Scientist: The target is a redoxin domain-containing protein from Brevibacillus. The site is a helical patch beside several arginine-bearing loops, and the binder is a 68-residue minibinder.

Target sequence: MRVIQALYKYALPSTDGVRVSCGELLRDANGLVLVSFPFAFTETSEQALAWFRDHYSQFAEKNYRVVGLSVENVFTLKALREKLHLPYHLHSDANREVSRSLGILLPEVAGVRDVTDCSVLFVDRLRHIRRWTYGGGASDFERIQRELVKSEWVSA

Starting binder: SLADEITVPKLEKMILEVMALLKSGKMSKEDGINSYQEIMAGIDKLPNSMTERLFDMAEILKAVIEAQ

Co-folded model of the target and the binder:
């Protein structure tokens, strides 16, 4: 199965109370930003999610969908979204369906196997998938944002 | 529009027509990208069991668009 097909095949539990596929999010968007993280409530995960919260308008203005992605269950993700006051939703990939196809599963972190890594993925209008890893510092997300702008300019 | 009835044959026909228009120079690259987005939205509305060939054809269309 092609990687892009997995984005259409799997509808994941969302913190908005429904199941949503990435294909559905892309139906009327110029791009999809996936913020991948391993565990709720860690400093690194909260820093990544907060950065995209604080810069959310810049993505929304371009009609980019922003979604967090983790192997955590949706109830844990709901609590995380509420704690951080995120303007975007989190998707639960507890069954590793999308994350395995994207190749973003770490073998083991903190005693847990097959967890979503620290990376940002962008799915563009032609469904190219780009990926950048992050370590938690603001400079990583600033670099990622510059790369997103660069990709947009090449598409135009 | 694909709003009334989205079917595999209709999307296959649309892909082939868009590729022909791009190759002949009758469609701009940007219009090709917009058509690709409509095609992918149509694929999203079909049962997953019906879409394997459509994804393969869409990859070919993507390559044609990128060659413009």
């Amino acid at each position: 199965m092609r990687v892009i097909q997995a984005l259409y095949k799997y509808a994941l539990p969302s913190t908005d109370g429904v199941r949503v596929s990435c294909g559905e999010l892309l139906r009327d968007a110029n791009g999809l930003v996936l913020v991948s993280f391993p565990f709720a409530f860690t400093e690194t995960s909260e820093q990544a999610l907060a950065w995209f919260r604080d810069h959310y308008s810049q993505f929304a203005e371009k009609n980019y969908r922003v979604v967090g992605l983790s192997v955590e269950n949706v109830f844990t993700l709901k609590a995380l979204r509420e704690k951080l006051h995120l303007p975007y939703h989190l998707h639960s990939d507890a069954n590793r369906e999308v994350s395995r196809s994207l190749g973003i599963l770490l073998p083991e972190v903190a005693g847990v196997r097959d967890v979503t890594d620290c990376s940002v993925l962008f799915v563009d209008r032609l469904r190219h998938i780009r990926r950048w890893t992050y370590g938690g510092g603001a400079s990583d997300f600033e670099r990622i944002q510059r790369e997103l702008v660069k990709s947009e300019w090449v598409s135009a | 529009s694909l709003a009334d009835e989205i079917t595999v044959p209709k999307l296959e026909k649309m892909i082939l027509e868009v590729m022909a228009l791009l190759k002949s120079g009758k469609m701009s690259k940007e219009d090709g990208i917009n058509s690709y987005q409509e095609i992918m939205a149509g694929i999203d509305k079909l049962p997953n069991s019906m879409t394997e060939r459509l994804f393969d054809m869409a990859e070919i269309l993507k390559a044609v668009i990128e060659a413009q």

How should I read the comparisons?

Colleague: Every structure and outcome is computed, with binding predicted from a model's assessment of the interface. Each mutant is built on the incumbent, the best design so far, and judged against it.

Scientist: What does F55W do in the binder's third helix?

Colleague: The modelled interface deteriorates. Like phenylalanine, tryptophan rests on target I4, Q5 and Y8. Some polar contacts appear elsewhere, but binder M40 leaves target R127 and K45 leaves R27. The larger ring may disturb the surrounding fit.

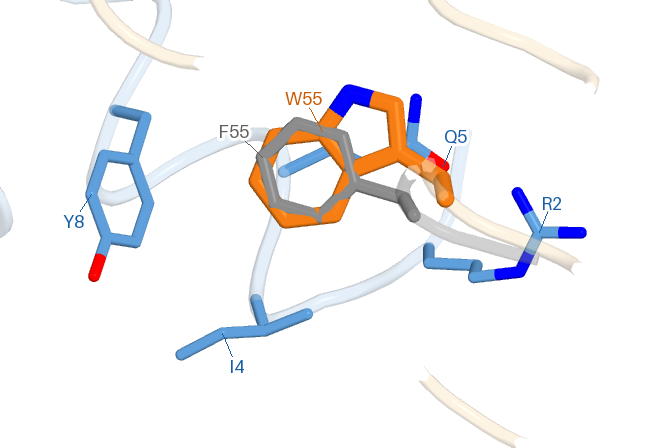
Binder F55W beside target I4, Q5 and Y8, with the old side chain gray, the new one orange and target residues blue. Throughout, dashed lines are the polar contacts of just the one model drawn; the description keeps to bonds found in a majority of the models.

Scientist: And F55I?

Colleague: It is expected to hurt badly, and no reliable pose emerges. Isoleucine is hydrophobic too, but it branches close to the backbone, which may suit this helical position poorly.

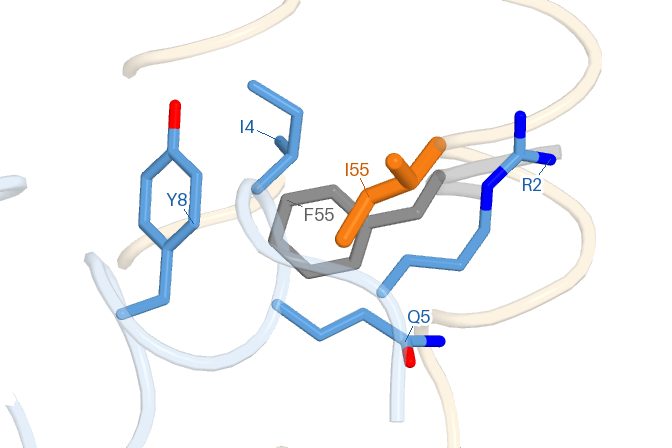
Binder F55I with target I4, Q5 and Y8.

Scientist: What about Q37D with M40Q, in the second helix?

Colleague: Together they are expected to hurt. Binder D37 turns simple contact with target R125 into a salt bridge, while Q40 hydrogen-bonds to R127 but gives up methionine's contact with Y8. The binder shifts, and its D44 and K45 lose target R27. The new polar bonds apparently don't compensate.

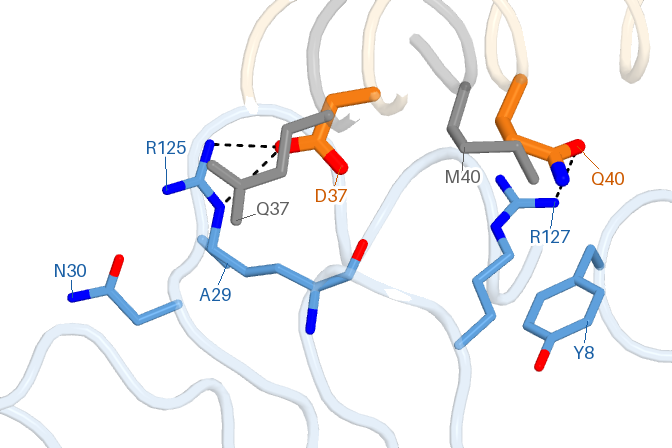
Binder Q37D and M40Q near target Y8, R125 and R127.

Scientist: How do A41N and D44S fare?

Colleague: The modelled interface improves, making this mutant the incumbent. Binder A41 only grazes target R27, whereas asparagine lies against it. S44 stays on target Y8 and replaces aspartate's salt bridge to R27 with hydrogen bonds, one through the backbone. Small polar groups may fit this loop better, though neither substitution is tested alone.

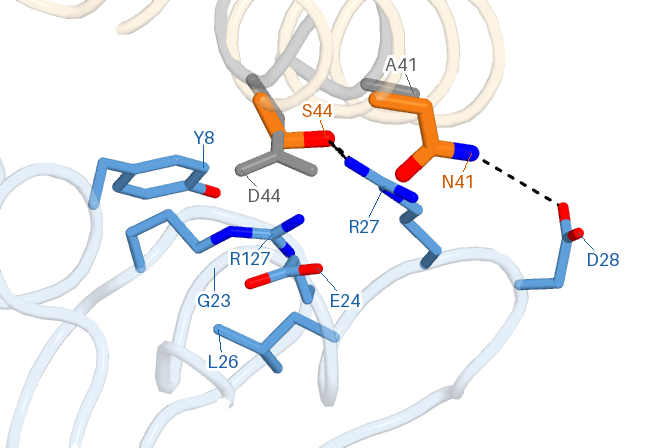
Binder A41N and D44S near target Y8, R27 and D28.

Scientist: What happens with K62S, in the third helix?

Colleague: It is expected to help and is carried forward. Lysine lies on target H128 and hydrogen-bonds to the L126 backbone; serine hardly reaches either. Binder Y36 now bonds to that backbone and contacts R125, while E59 gains a salt bridge to target R2. Removing a long, positive side chain near so many arginines may let its neighbours settle.

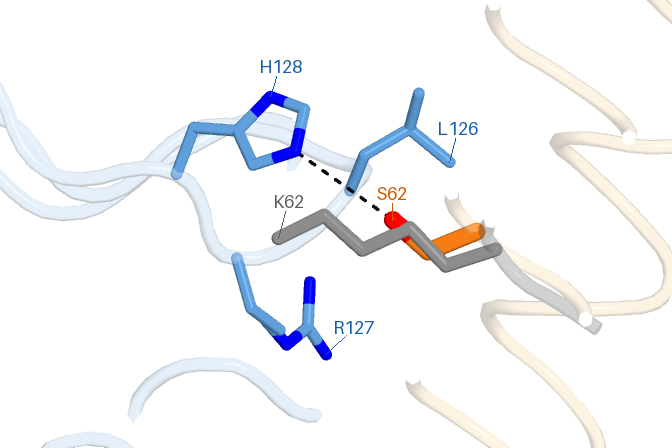
Binder K62S beside target L126, R127 and H128.

Scientist: Suppose we combine D56V and E59D?

Colleague: The modelled interface deteriorates sharply, leaving no trustworthy pose. In the incumbent, both binder acids form salt bridges with target R2. Removing one charge and shortening the other side chain could undo that anchor.

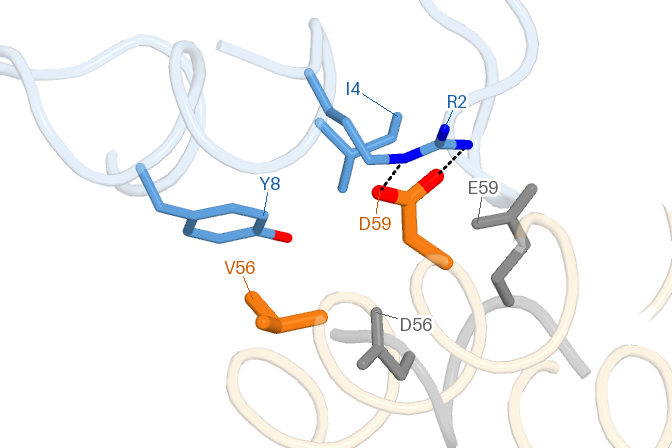
Binder D56V and E59D near target R2, I4 and Y8.

Scientist: And E30F with Q37W, in the second helix?

Colleague: That pair is expected to hurt considerably. Binder E30's salt bridge to target R125 disappears, and phenylalanine finds no lasting partner. W37 contacts target R27 and R125 but lacks glutamine's hydrogen bond to the A29 backbone. Binder S44 also loses its backbone bond to R27, so the bulky ring may be crowding that loop.

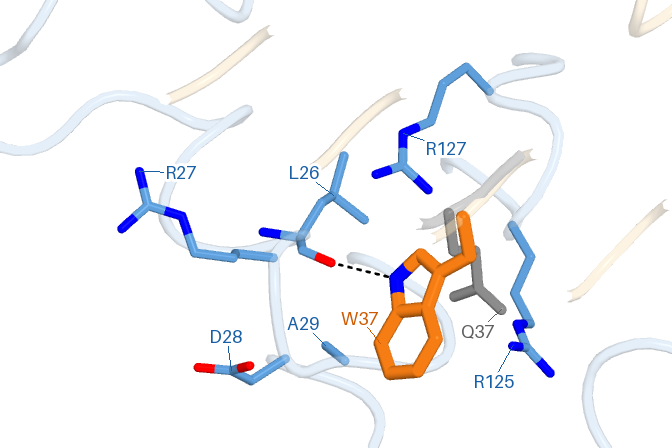
Binder Q37W among target R27, A29 and R125.

Scientist: What if E30F comes with I33V?

Colleague: The modelled interface is essentially unchanged, and the incumbent stays. The salt bridge goes again, while binder V33 keeps isoleucine's contacts with target R125 and L126. That bridge seems dispensable, which casts suspicion on Q37W in the previous mutant.

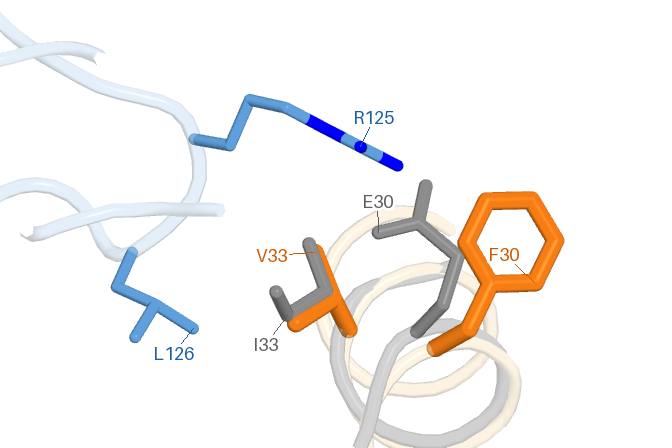
Binder E30F and I33V with target R125 and L126.

Scientist: How about E59D with E66D, in the third helix?

Colleague: No real change is predicted, so neither is kept. Binder D59 preserves the salt bridge to target R2, and D66 hydrogen-bonds to H128, which glutamate only skims. Since the shorter acid works at 59 here, D56V is the likelier cause of the earlier lost pose.

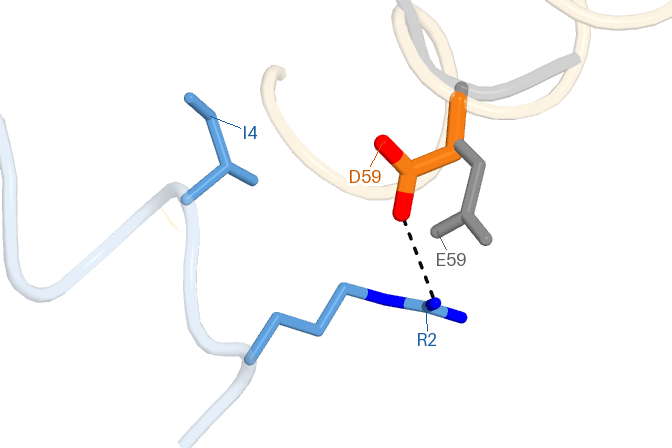
Binder E59D beside target R2 and I4.

Scientist: What comes of F55L with E66V?

Colleague: The modelled interface improves, and both substitutions enter the incumbent. Leucine keeps phenylalanine's contacts with target I4, Q5 and Y8, while valine, like glutamate before it, is barely involved. Binder M40 now reaches target I4, and N41 hydrogen-bonds to both the side chain and backbone of D28. A smaller residue at 55 may allow closer seating, but the credit belongs to the pair.

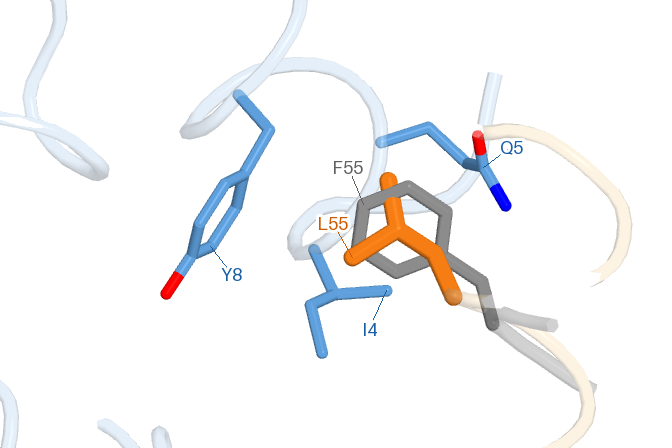
Binder F55L against target I4, Q5 and Y8.

Scientist: What about D31G and L55W together?

Colleague: They are expected to hurt a great deal. Binder position 31, in the second helix, has no stable target contact either way, although glycine can weaken a helix. W55 covers the same residues as leucine, but binder N41 loses both bonds to target D28, and M40 loses R127.

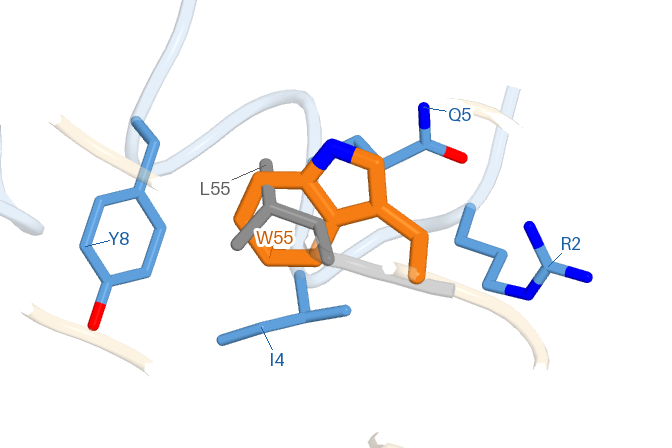
Binder L55W with target R2, I4, Q5 and Y8.

Scientist: And L55E?

Colleague: The modelled interface deteriorates severely. Of leucine's three target partners, glutamate keeps only Q5. The pose moves, and binder N41 comes off target R27. A charge is probably unwelcome against the nonpolar surfaces of I4 and Y8.

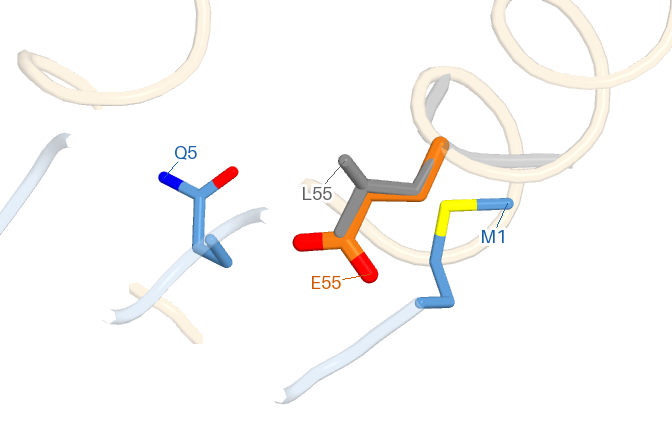
Binder L55E near target M1 and Q5, with the old binder laid onto the new pose.

Scientist: How does M14Q with L55W compare?

Colleague: It is expected to hurt markedly. Binder position 14, in the first helix, engages the target with neither side chain. W55 retains leucine's partners, yet binder N41 again lets go of target D28, and S44 loses its backbone bond to R27.

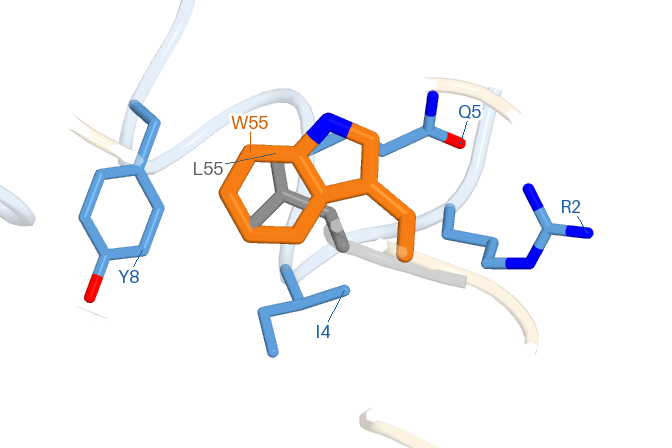
Binder L55W shown against target R2, I4, Q5 and Y8.

Scientist: What does L55W do alone?

Colleague: By itself it makes the modelled interface deteriorate steeply. Tryptophan adds target R2 to leucine's contacts, but binder N41's bonds to D28 and M40's contact with R127 vanish. This substitution is thus enough for a large predicted loss, plausibly because its bulk keeps the second helix from seating properly.

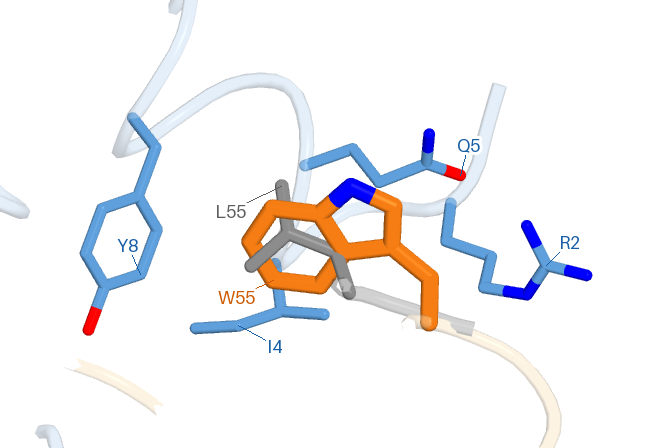
Binder L55W beside target R2, I4, Q5 and Y8.

Scientist: And P9A alongside L55W?

Colleague: This mutant is also expected to hurt heavily. Alanine generally suits a helix better than proline, but neither holds the target from this spot in the binder's first helix. W55 again reaches target R2, while binder N41's bonds to D28 and S44's backbone bond to R27 are lost.

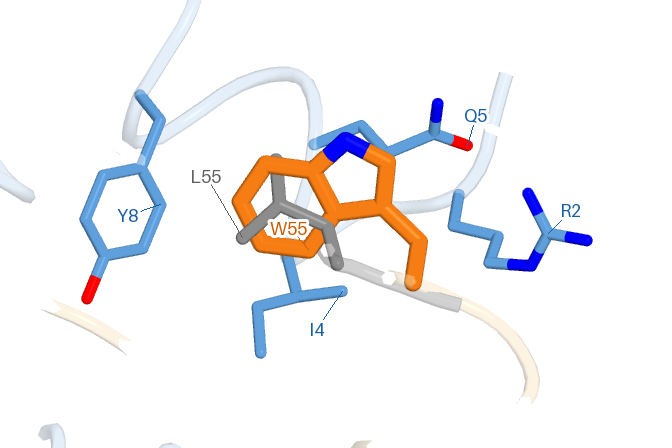
Binder L55W near target R2, I4, Q5 and Y8.

Scientist: What about L55N?

Colleague: The modelled interface deteriorates drastically, with no dependable pose to inspect. Asparagine is near leucine in size but polar, suggesting that the patch formed by target I4, Q5 and Y8 needs hydrophobic cover as well as a matching shape.

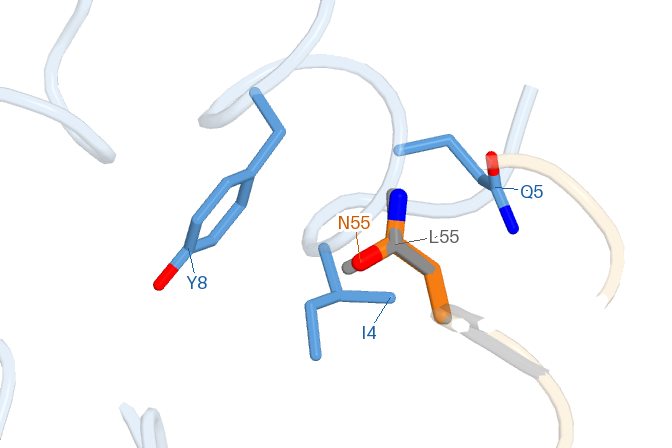
Binder L55N with target I4, Q5 and Y8, the mutant laid onto the earlier design's pose.

Scientist: Which design comes out best overall?

Colleague: The one carrying A41N, D44S, F55L, K62S and E66V. Its predicted interface is confident and far better than the starting one.

Final binder: SLADEITVPKLEKMILEVMALLKSGKMSKEDGINSYQEIMNGISKLPNSMTERLLDMAEILSAVIVAQ

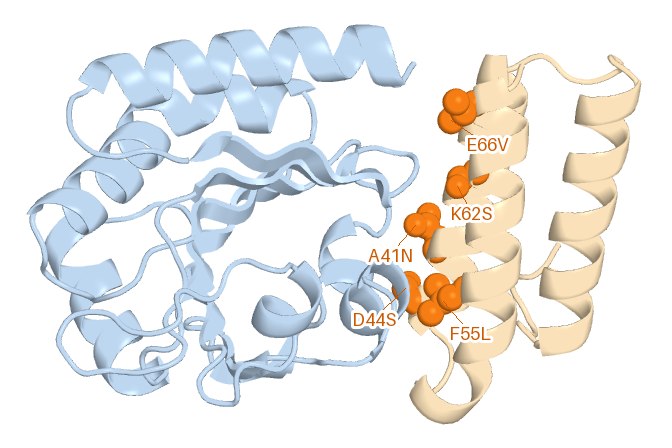
The final complex, with the target pale blue, the binder pale orange and side chains that differ from the start as orange spheres.

Scientist: So what does this target want from a binder?

Colleague: The predictions favor a compact hydrophobic centre, with binder L55 and M40 covering target I4 and Y8. Around it, they favor small polar residues at binder 41 and 44 to hydrogen-bond with target D28 and R27, and serine over lysine at 62. Binder Y36 lies along target R125 to R127 and bonds to the L126 backbone. An acid at binder 59 pairs with target R2, and D56, which hydrogen-bonds to target Q5 in the final model, appears worth keeping. Binder positions 30, 33 and 66 look more forgiving.

At binder 55, the predictions argue against tryptophan's bulk, isoleucine's branching and the polarity of glutamate or asparagine. With less certainty, since these come from paired substitutions, they also discourage tryptophan at 37, valine at 56, and aspartate at 37 combined with glutamine at 40.